# Designing a minibinder for a Chloroflexota thioredoxin-like protein

The target is a thioredoxin-like fold domain-containing protein from Chloroflexota.

Target sequence, possibly one domain of the protein: MRIQIVGAGCPACRNLEKDVRTWLAQQQVEAQVERVDDWVEIMTLGLLALPGLLIDGKLVLTGYPPKSKLDKTLHEACGIGTSWNNR

Starting binder: SPLSEEERERLEHLAEQLILRALKVAVRAVRRGGASYREARRIARREIREGAAREPGFTEEFVEEAIREAARQLRRVLRRQ

Backbone model:
């Protein structure tokens, strides 16, 4: 699974990256996490707002999402079934 | 700077949104509208100044830095596409 956090470096973009890495560690999921912070590359993606979140090349979120929405999006992308940890 | 940390972070995020919009408008002006690079730079500057004017708290220095960043990136984006 490849995750791209899109944004030139504002605090919202950095916080989204931190939240994604925290979720992956807690769920013990391996993924390639990278920043897309070069404006030349950002402009090819057609985003209406920043930050952007891409999973396996597909835009799944724009803006800094609520925790519940981020968690749901990541669980769905990982194919984690109806039963995930009960913490 | 006299801004609280929270206000600074909000303005930094807003400035990034302004640069995104300014670049989109300026690049479109070149590719669809036949604008020169110099015209595109004026467009990007105008977009950033107008957006910043709607938000209290932007210092002149902050706005000029955003304009300079947009101009730097506009050249790079137009060369690659």
């Amino acid at each position: 699974m490849r995750i791209q956090i899109v944004g030139a470096g504002c605090p919202a973009c950095r916080n989204l990256e931190k939240d994604v890495r925290t979720w992956l560690a807690q769920q013990q999921v391996e993924a390639q996490v990278e920043r897309v912070d070069d404006w030349v590359e950002i402009m090819t993606l057609g985003l209406l707002a920043l930050p952007g979140l891409l999973i396996d090349g597909k835009l799944v979120l724009t803006g800094y999402p609520p925790k519940s929405k981020l968690d749901k999006t990541l669980h769905e992308a990982c194919g984690i079934g109806t039963s995930w940890n009960n913490r | 700077s006299p801004l609280s940390e929270e206000e600074r972070e909000r303005l930094e995020h807003l400035a990034e949104q302004l640069i995104l919009r300014a670049l989109k408008v300026a690049v479109r002006a070149v590719r669809r509208g036949g604008a020169s690079y110099r015209e595109a730079r004026r467009i990007a500057r105008r977009e950033i100044r107008e957006g910043a004017a709607r938000e209290p708290g932007f210092t002149e220095e902050f706005v000029e830095e955003a304009i300079r960043e947009a101009a730097r990136q506009l050249r790079r984006v137009l060369r690659r596409q």

All structures and outcomes here are computed predictions, not measurements, and real binding may differ.

## 1. Leu20Trp

Q: What does Leu20Trp, in the binder's first helix, do to the starting design?

A: The modelled interface deteriorates sharply. Leu20 nestles against the target's Trp39, Ala49 and Leu50, whereas the tryptophan variant cannot be placed reliably. The larger ring may not fit this hydrophobic patch.

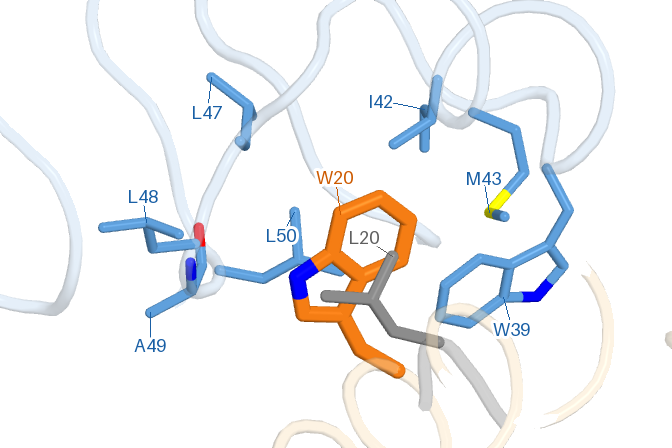
Leu20Trp near the target's Trp39, Ala49 and Leu50, with the old side chain gray, the new one orange and target residues blue. Each close-up shows one of several predicted models, with close polar atoms joined by dashes; the text goes by what most predictions agree on, which may be fewer bonds.

## 2. Glu16Ile

Q: How does the binder respond to Glu16Ile, on the same helix?

A: The modelled interface holds about steady. Glu16 hydrogen-bonds to the target backbone at Ala8, Gly9 and Cys10. Isoleucine cannot, but still touches Ala8, Trp39 and Leu50, while the binder's His13 loses contact with Cys10. Nonpolar packing may offset the lost bonds. The starting design remains the running best.

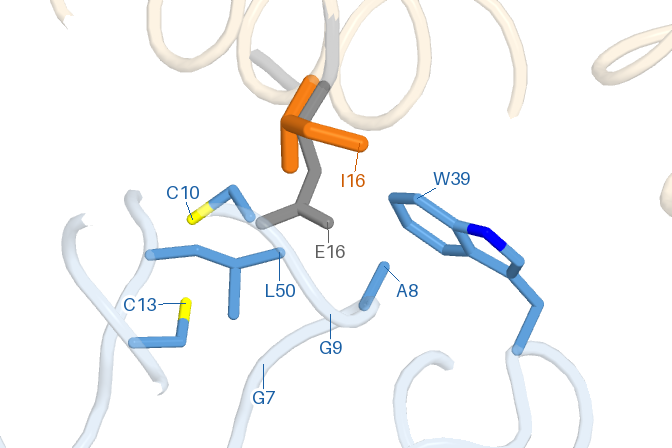
Glu16Ile beside the target's Ala8, Gly9, Cys10, Trp39 and Leu50.

## 3. Gln17Leu and Leu23Gln

Q: What if Gln17Leu and Leu23Gln trade polar and nonpolar side chains along helix 1?

A: A large deterioration of the modelled interface follows, leaving no dependable pose. Gln17 hydrogen-bonds to the backbone of the target's Leu50, which a leucine side chain cannot do. Leu23 covers the target's Trp39 and Met43, a greasy surface less suited to glutamine. Either change could be responsible.

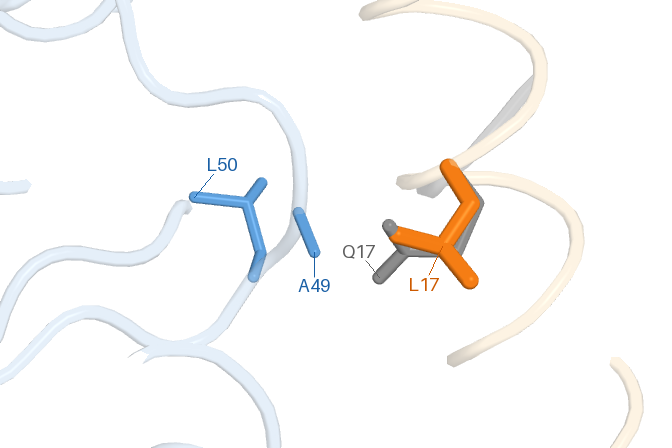
Gln17Leu next to the target's Ala49 and Leu50.

## 4. Leu23Tyr and Lys24Val

Q: How do the neighbouring changes Leu23Tyr and Lys24Val fare?

A: The modelled interface deteriorates severely, and the binder's position becomes uncertain. Tyrosine may crowd the target's Trp39 and Met43. Valine gives up the reach of Lys24, which lies along Met43 and hydrogen-bonds to the target backbone at Leu47. The effects cannot be separated.

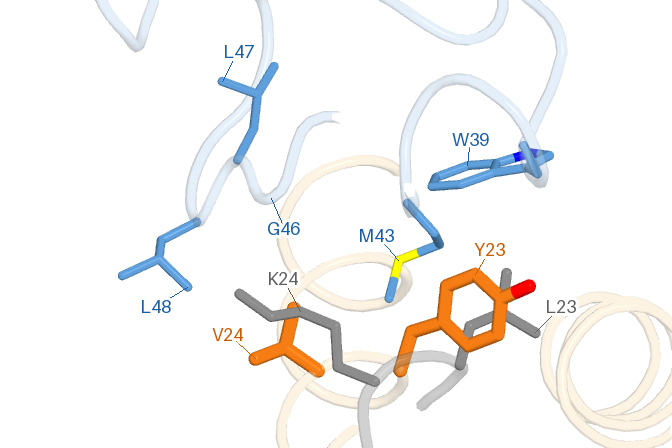
Leu23Tyr and Lys24Val with the target's Trp39, Met43 and Leu47.

## 5. Leu20Lys and Lys24Leu

Q: What happens when Leu20Lys and Lys24Leu swap residues one turn apart?

A: The swap makes the modelled interface deteriorate greatly, with no trustworthy pose. Lys20 would bring a charge to the target's nonpolar Trp39, Ala49 and Leu50, a plausible cost. Leu24 also cannot repeat lysine's bond to Leu47.

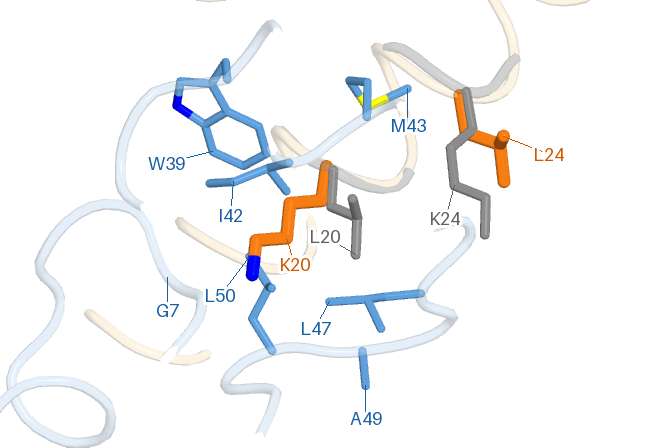
Leu20Lys and Lys24Leu laid onto the earlier pose, near the target's Trp39, Met43, Leu47 and Leu50.

## 6. Glu9Gln

Q: What comes of Glu9Gln, early in helix 1?

A: The modelled interface is essentially unchanged. Both side chains rest against the target's Pro11, so this contact appears not to need a charge. The change is not kept.

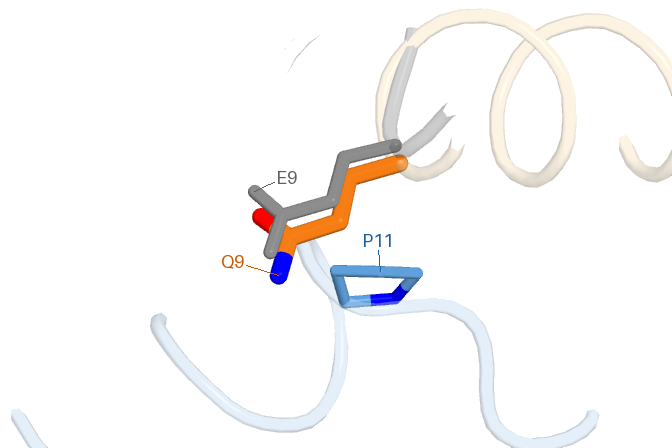
Glu9Gln beside the target's Pro11.

## 7. Glu9Ile and Leu23Arg

Q: What is the effect of combining Glu9Ile with Leu23Arg?

A: Here the modelled interface deteriorates heavily, and no convincing pose emerges. Ile9 replaces a contact with the target's Pro11, while Arg23 would set a charge against Trp39 and Met43. Arginine seems the likelier cause, though neither change is tested alone.

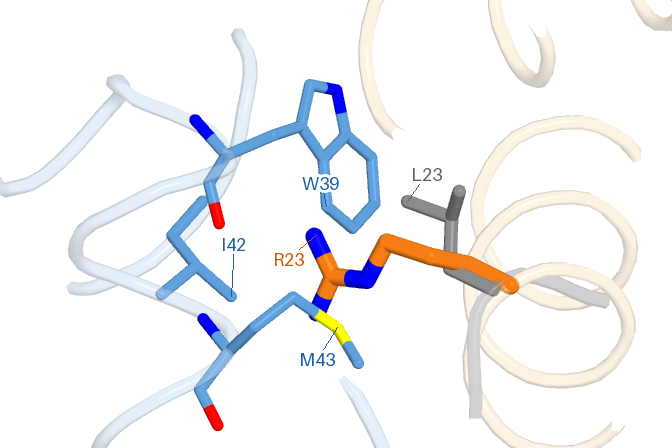
Leu23Arg laid onto the earlier pose, near the target's Trp39, Ile42 and Met43.

## 8. Gln17Asn and Arg80Ala

Q: How does the design fare with Gln17Asn in helix 1 and Arg80Ala in helix 3?

A: The modelled interface improves, and this variant becomes the running best. Asn17 keeps glutamine's contact and backbone hydrogen bond with the target's Leu50, using a shorter, less flexible side chain. Ala80 only grazes the target's Val40, where arginine rested, so that contact seems dispensable. Which change brings the gain is unclear, and both carry forward.

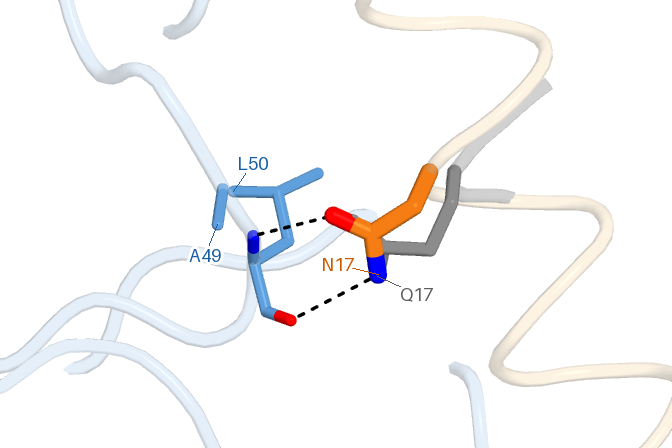
Gln17Asn next to the target's Ala49 and Leu50.

## 9. Asn17Arg

Q: What does Asn17Arg do to the new running best?

A: The modelled interface deteriorates markedly. Arginine loses the backbone hydrogen bond to the target's Leu50 and hardly reaches that residue. An amide, as in asparagine or glutamine, seems better matched to this site than a long, charged side chain. Asn17 stays.

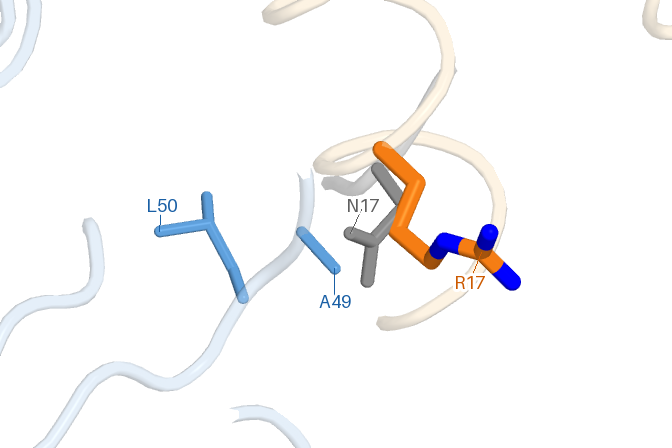
Asn17Arg beside the target's Ala49 and Leu50.

## 10. His13Asp

Q: What about His13Asp, one turn earlier on helix 1?

A: This change improves the modelled interface and gives a new running best. His13 only leans on the target's Ala12. Asp13 keeps that contact, adds Pro11 and hydrogen-bonds to the Ala12 backbone. These residues begin a target helix, where exposed backbone NH groups often welcome a carboxylate, which may explain the gain.

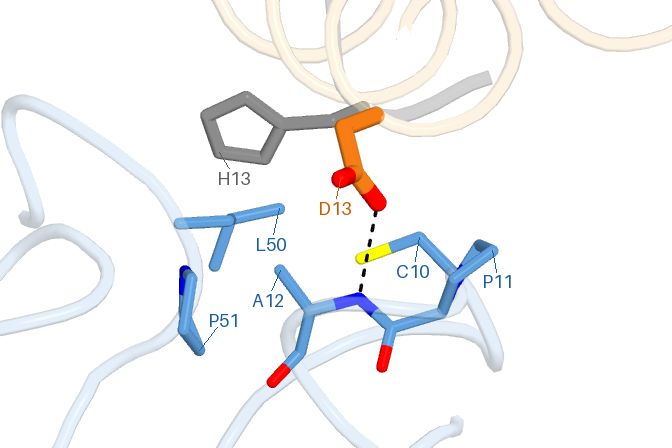
His13Asp near the target's Cys10, Pro11 and Ala12.

## 11. Lys24Leu and Glu69Val

Q: What follows from Lys24Leu in helix 1 together with Glu69Val in helix 3?

A: Little changes in the modelled interface, and neither change is kept. Leu24 loses the bond to the target's Leu47 but retains Met43 and gains Leu48, which the binder's Leu20 now touches too. Val69 lacks even glutamate's faint contact with Trp39. New packing may replace the bond, and this tolerance points toward Leu20Lys as the problem in variant 5.

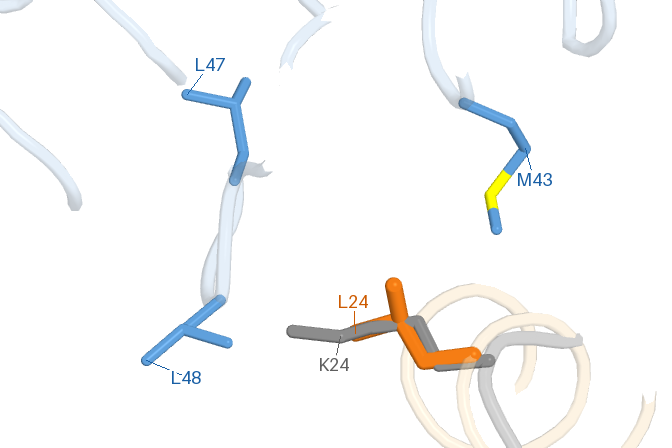
Lys24Leu among the target's Met43, Leu47 and Leu48.

## 12. Glu16Ile and Ile19Tyr

Q: How does Glu16Ile behave when paired with Ile19Tyr?

A: The pair causes the modelled interface to deteriorate steeply. Ile16 keeps glutamate's packing but loses its backbone bonds to the target's Ala8 and Cys10. Tyr19 still meets Trp39, yet the binder's Asn17 and Leu20 no longer pack against Leu50. Since Glu16Ile alone was neutral in an earlier design, tyrosine's bulk may be shifting the helix, alone or through the combination.

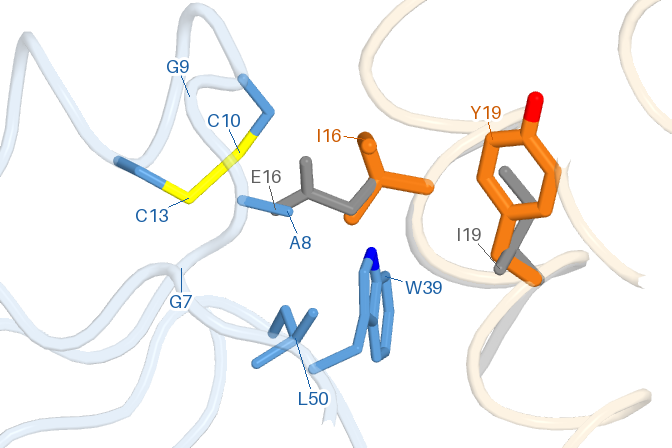
Glu16Ile and Ile19Tyr with the target's Ala8, Cys10, Trp39 and Leu50.

## 13. Glu12Gln and Ile19Val

Q: What do Glu12Gln and Ile19Val, both in helix 1, bring?

A: The modelled interface stays about level. Gln12 touches the target's Pro11 as glutamate does, and Val19 preserves isoleucine's contact with Trp39. A slightly smaller branched side chain appears sufficient there. The running best stands.

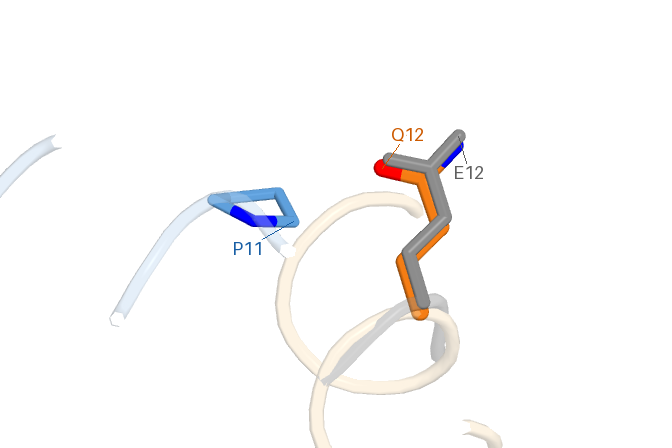
Glu12Gln beside the target's Pro11.

## 14. Glu12Lys and Val77Ala

Q: Where do Glu12Lys in helix 1 and Val77Ala in helix 3 lead?

A: They make the modelled interface deteriorate, though not drastically. Lys12 still meets the target's Pro11. Val77 sits against the target's Val40 and Met43, while alanine merely brushes Val40. Lost hydrophobic packing is a reasonable explanation, but the charge reversal may contribute.

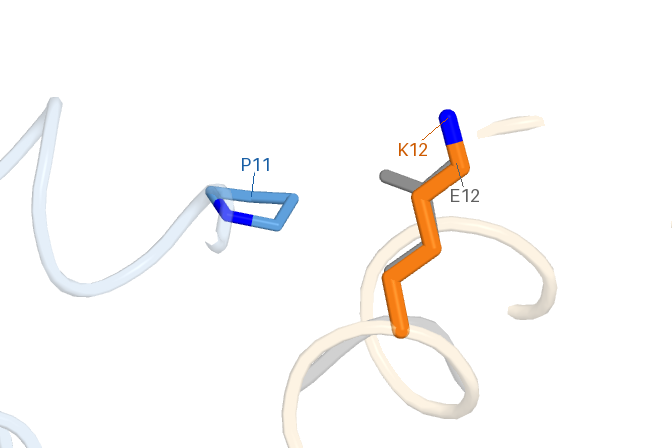
Glu12Lys next to the target's Pro11.

## 15. Glu16Asn and Leu20Arg

Q: What results from Glu16Asn with Leu20Arg, a turn apart?

A: The modelled interface deteriorates badly, and the binder finds no reliable placement. Asparagine may be too short for glutamate's bonds to the target's Ala8 and Cys10. Arg20, like lysine earlier, would put a charge against Trp39, Ala49 and Leu50. Both could matter.

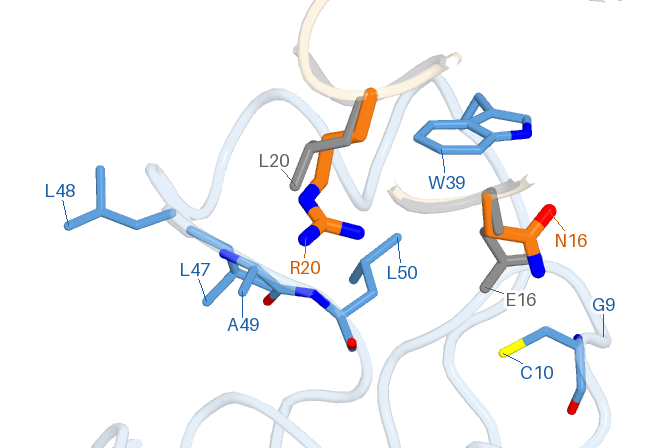
Glu16Asn and Leu20Arg laid onto the earlier pose, near the target's Cys10, Trp39, Ala49 and Leu50.

## 16. Ile19Leu and Leu23Trp

Q: How do the hydrophobic changes Ile19Leu and Leu23Trp turn out?

A: Together they bring a large deterioration of the modelled interface. Leu19 still touches the target's Trp39, and Trp23 retains Trp39 and Met43, so the contacts do not explain it. A poorer fit of the large ring is one possibility.

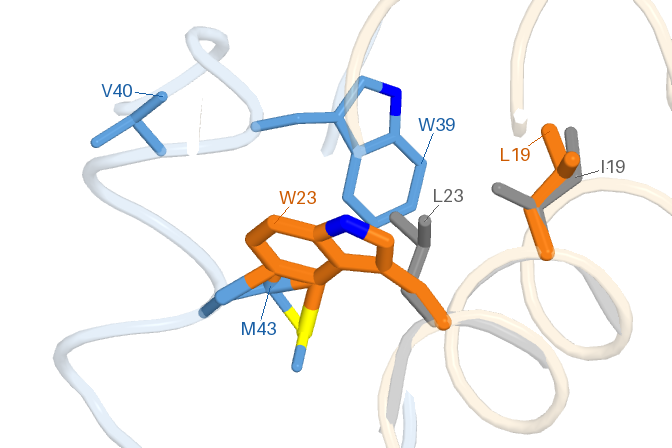
Ile19Leu and Leu23Trp by the target's Trp39, Val40 and Met43.

## 17. Glu9Leu and Leu23Ala

Q: What happens with Glu9Leu and Leu23Ala, far apart on helix 1?

A: The modelled interface deteriorates substantially. Leu9 keeps the contact with the target's Pro11, but Ala23 touches only Met43 and loses Trp39. Alanine may leave a gap that leucine fills, although the changes are not separated.

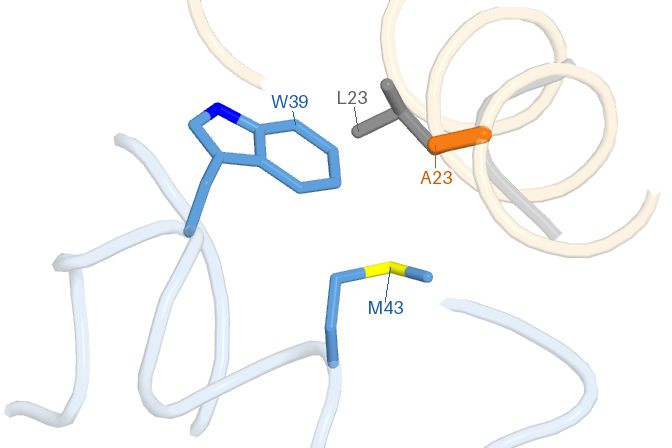
Leu23Ala near the target's Trp39 and Met43.

## What this target wants

The overall best is variant 10, carrying His13Asp, Gln17Asn and Arg80Ala. Its modelled interface is confidently predicted and greatly improved over the start.

Final binder: SPLSEEERERLEDLAENLILRALKVAVRAVRRGGASYREARRIARREIREGAAREPGFTEEFVEEAIREAARQLRRVLRAQ

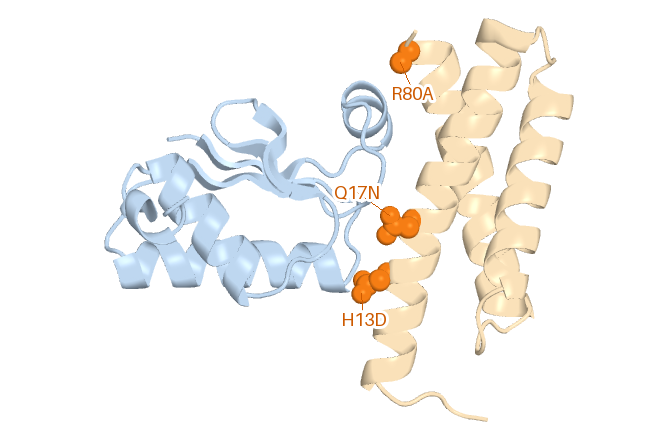
The final complex, with the target pale blue, the binder pale orange and the side chains from His13Asp, Gln17Asn and Arg80Ala as orange spheres.

The predictions favor a hydrophobic centre on binder helix 1, with Leu20 against the target's Trp39, Ala49 and Leu50, and Leu23 against Trp39 and Met43. Every variant replacing either leucine deteriorates greatly, though only Leu20Trp is tested alone. Isoleucine or valine suits position 19 beside Trp39.

Around that centre, they favor short polar side chains that bond to the target backbone: Asp13 to Ala12, and Asn17 to Leu50. The binder's Glu16 and Lys24 also bond to backbone, but nonpolar replacements can be tolerated. Binder positions 9 and 12, by the target's Pro11, accept glutamate or glutamine.

On helix 3, the favored design keeps Val77 against the target's Val40 and Met43, and needs no arginine at position 80. Its Gln73 touches Trp39 and its Arg76 forms a salt bridge with Asp38, though neither is varied.

The predictions argue against aromatic bulk at binder positions 19, 20 and 23, charge at 20 or 23, glutamine at 23, arginine at 17, and probably alanine at 23 or 77.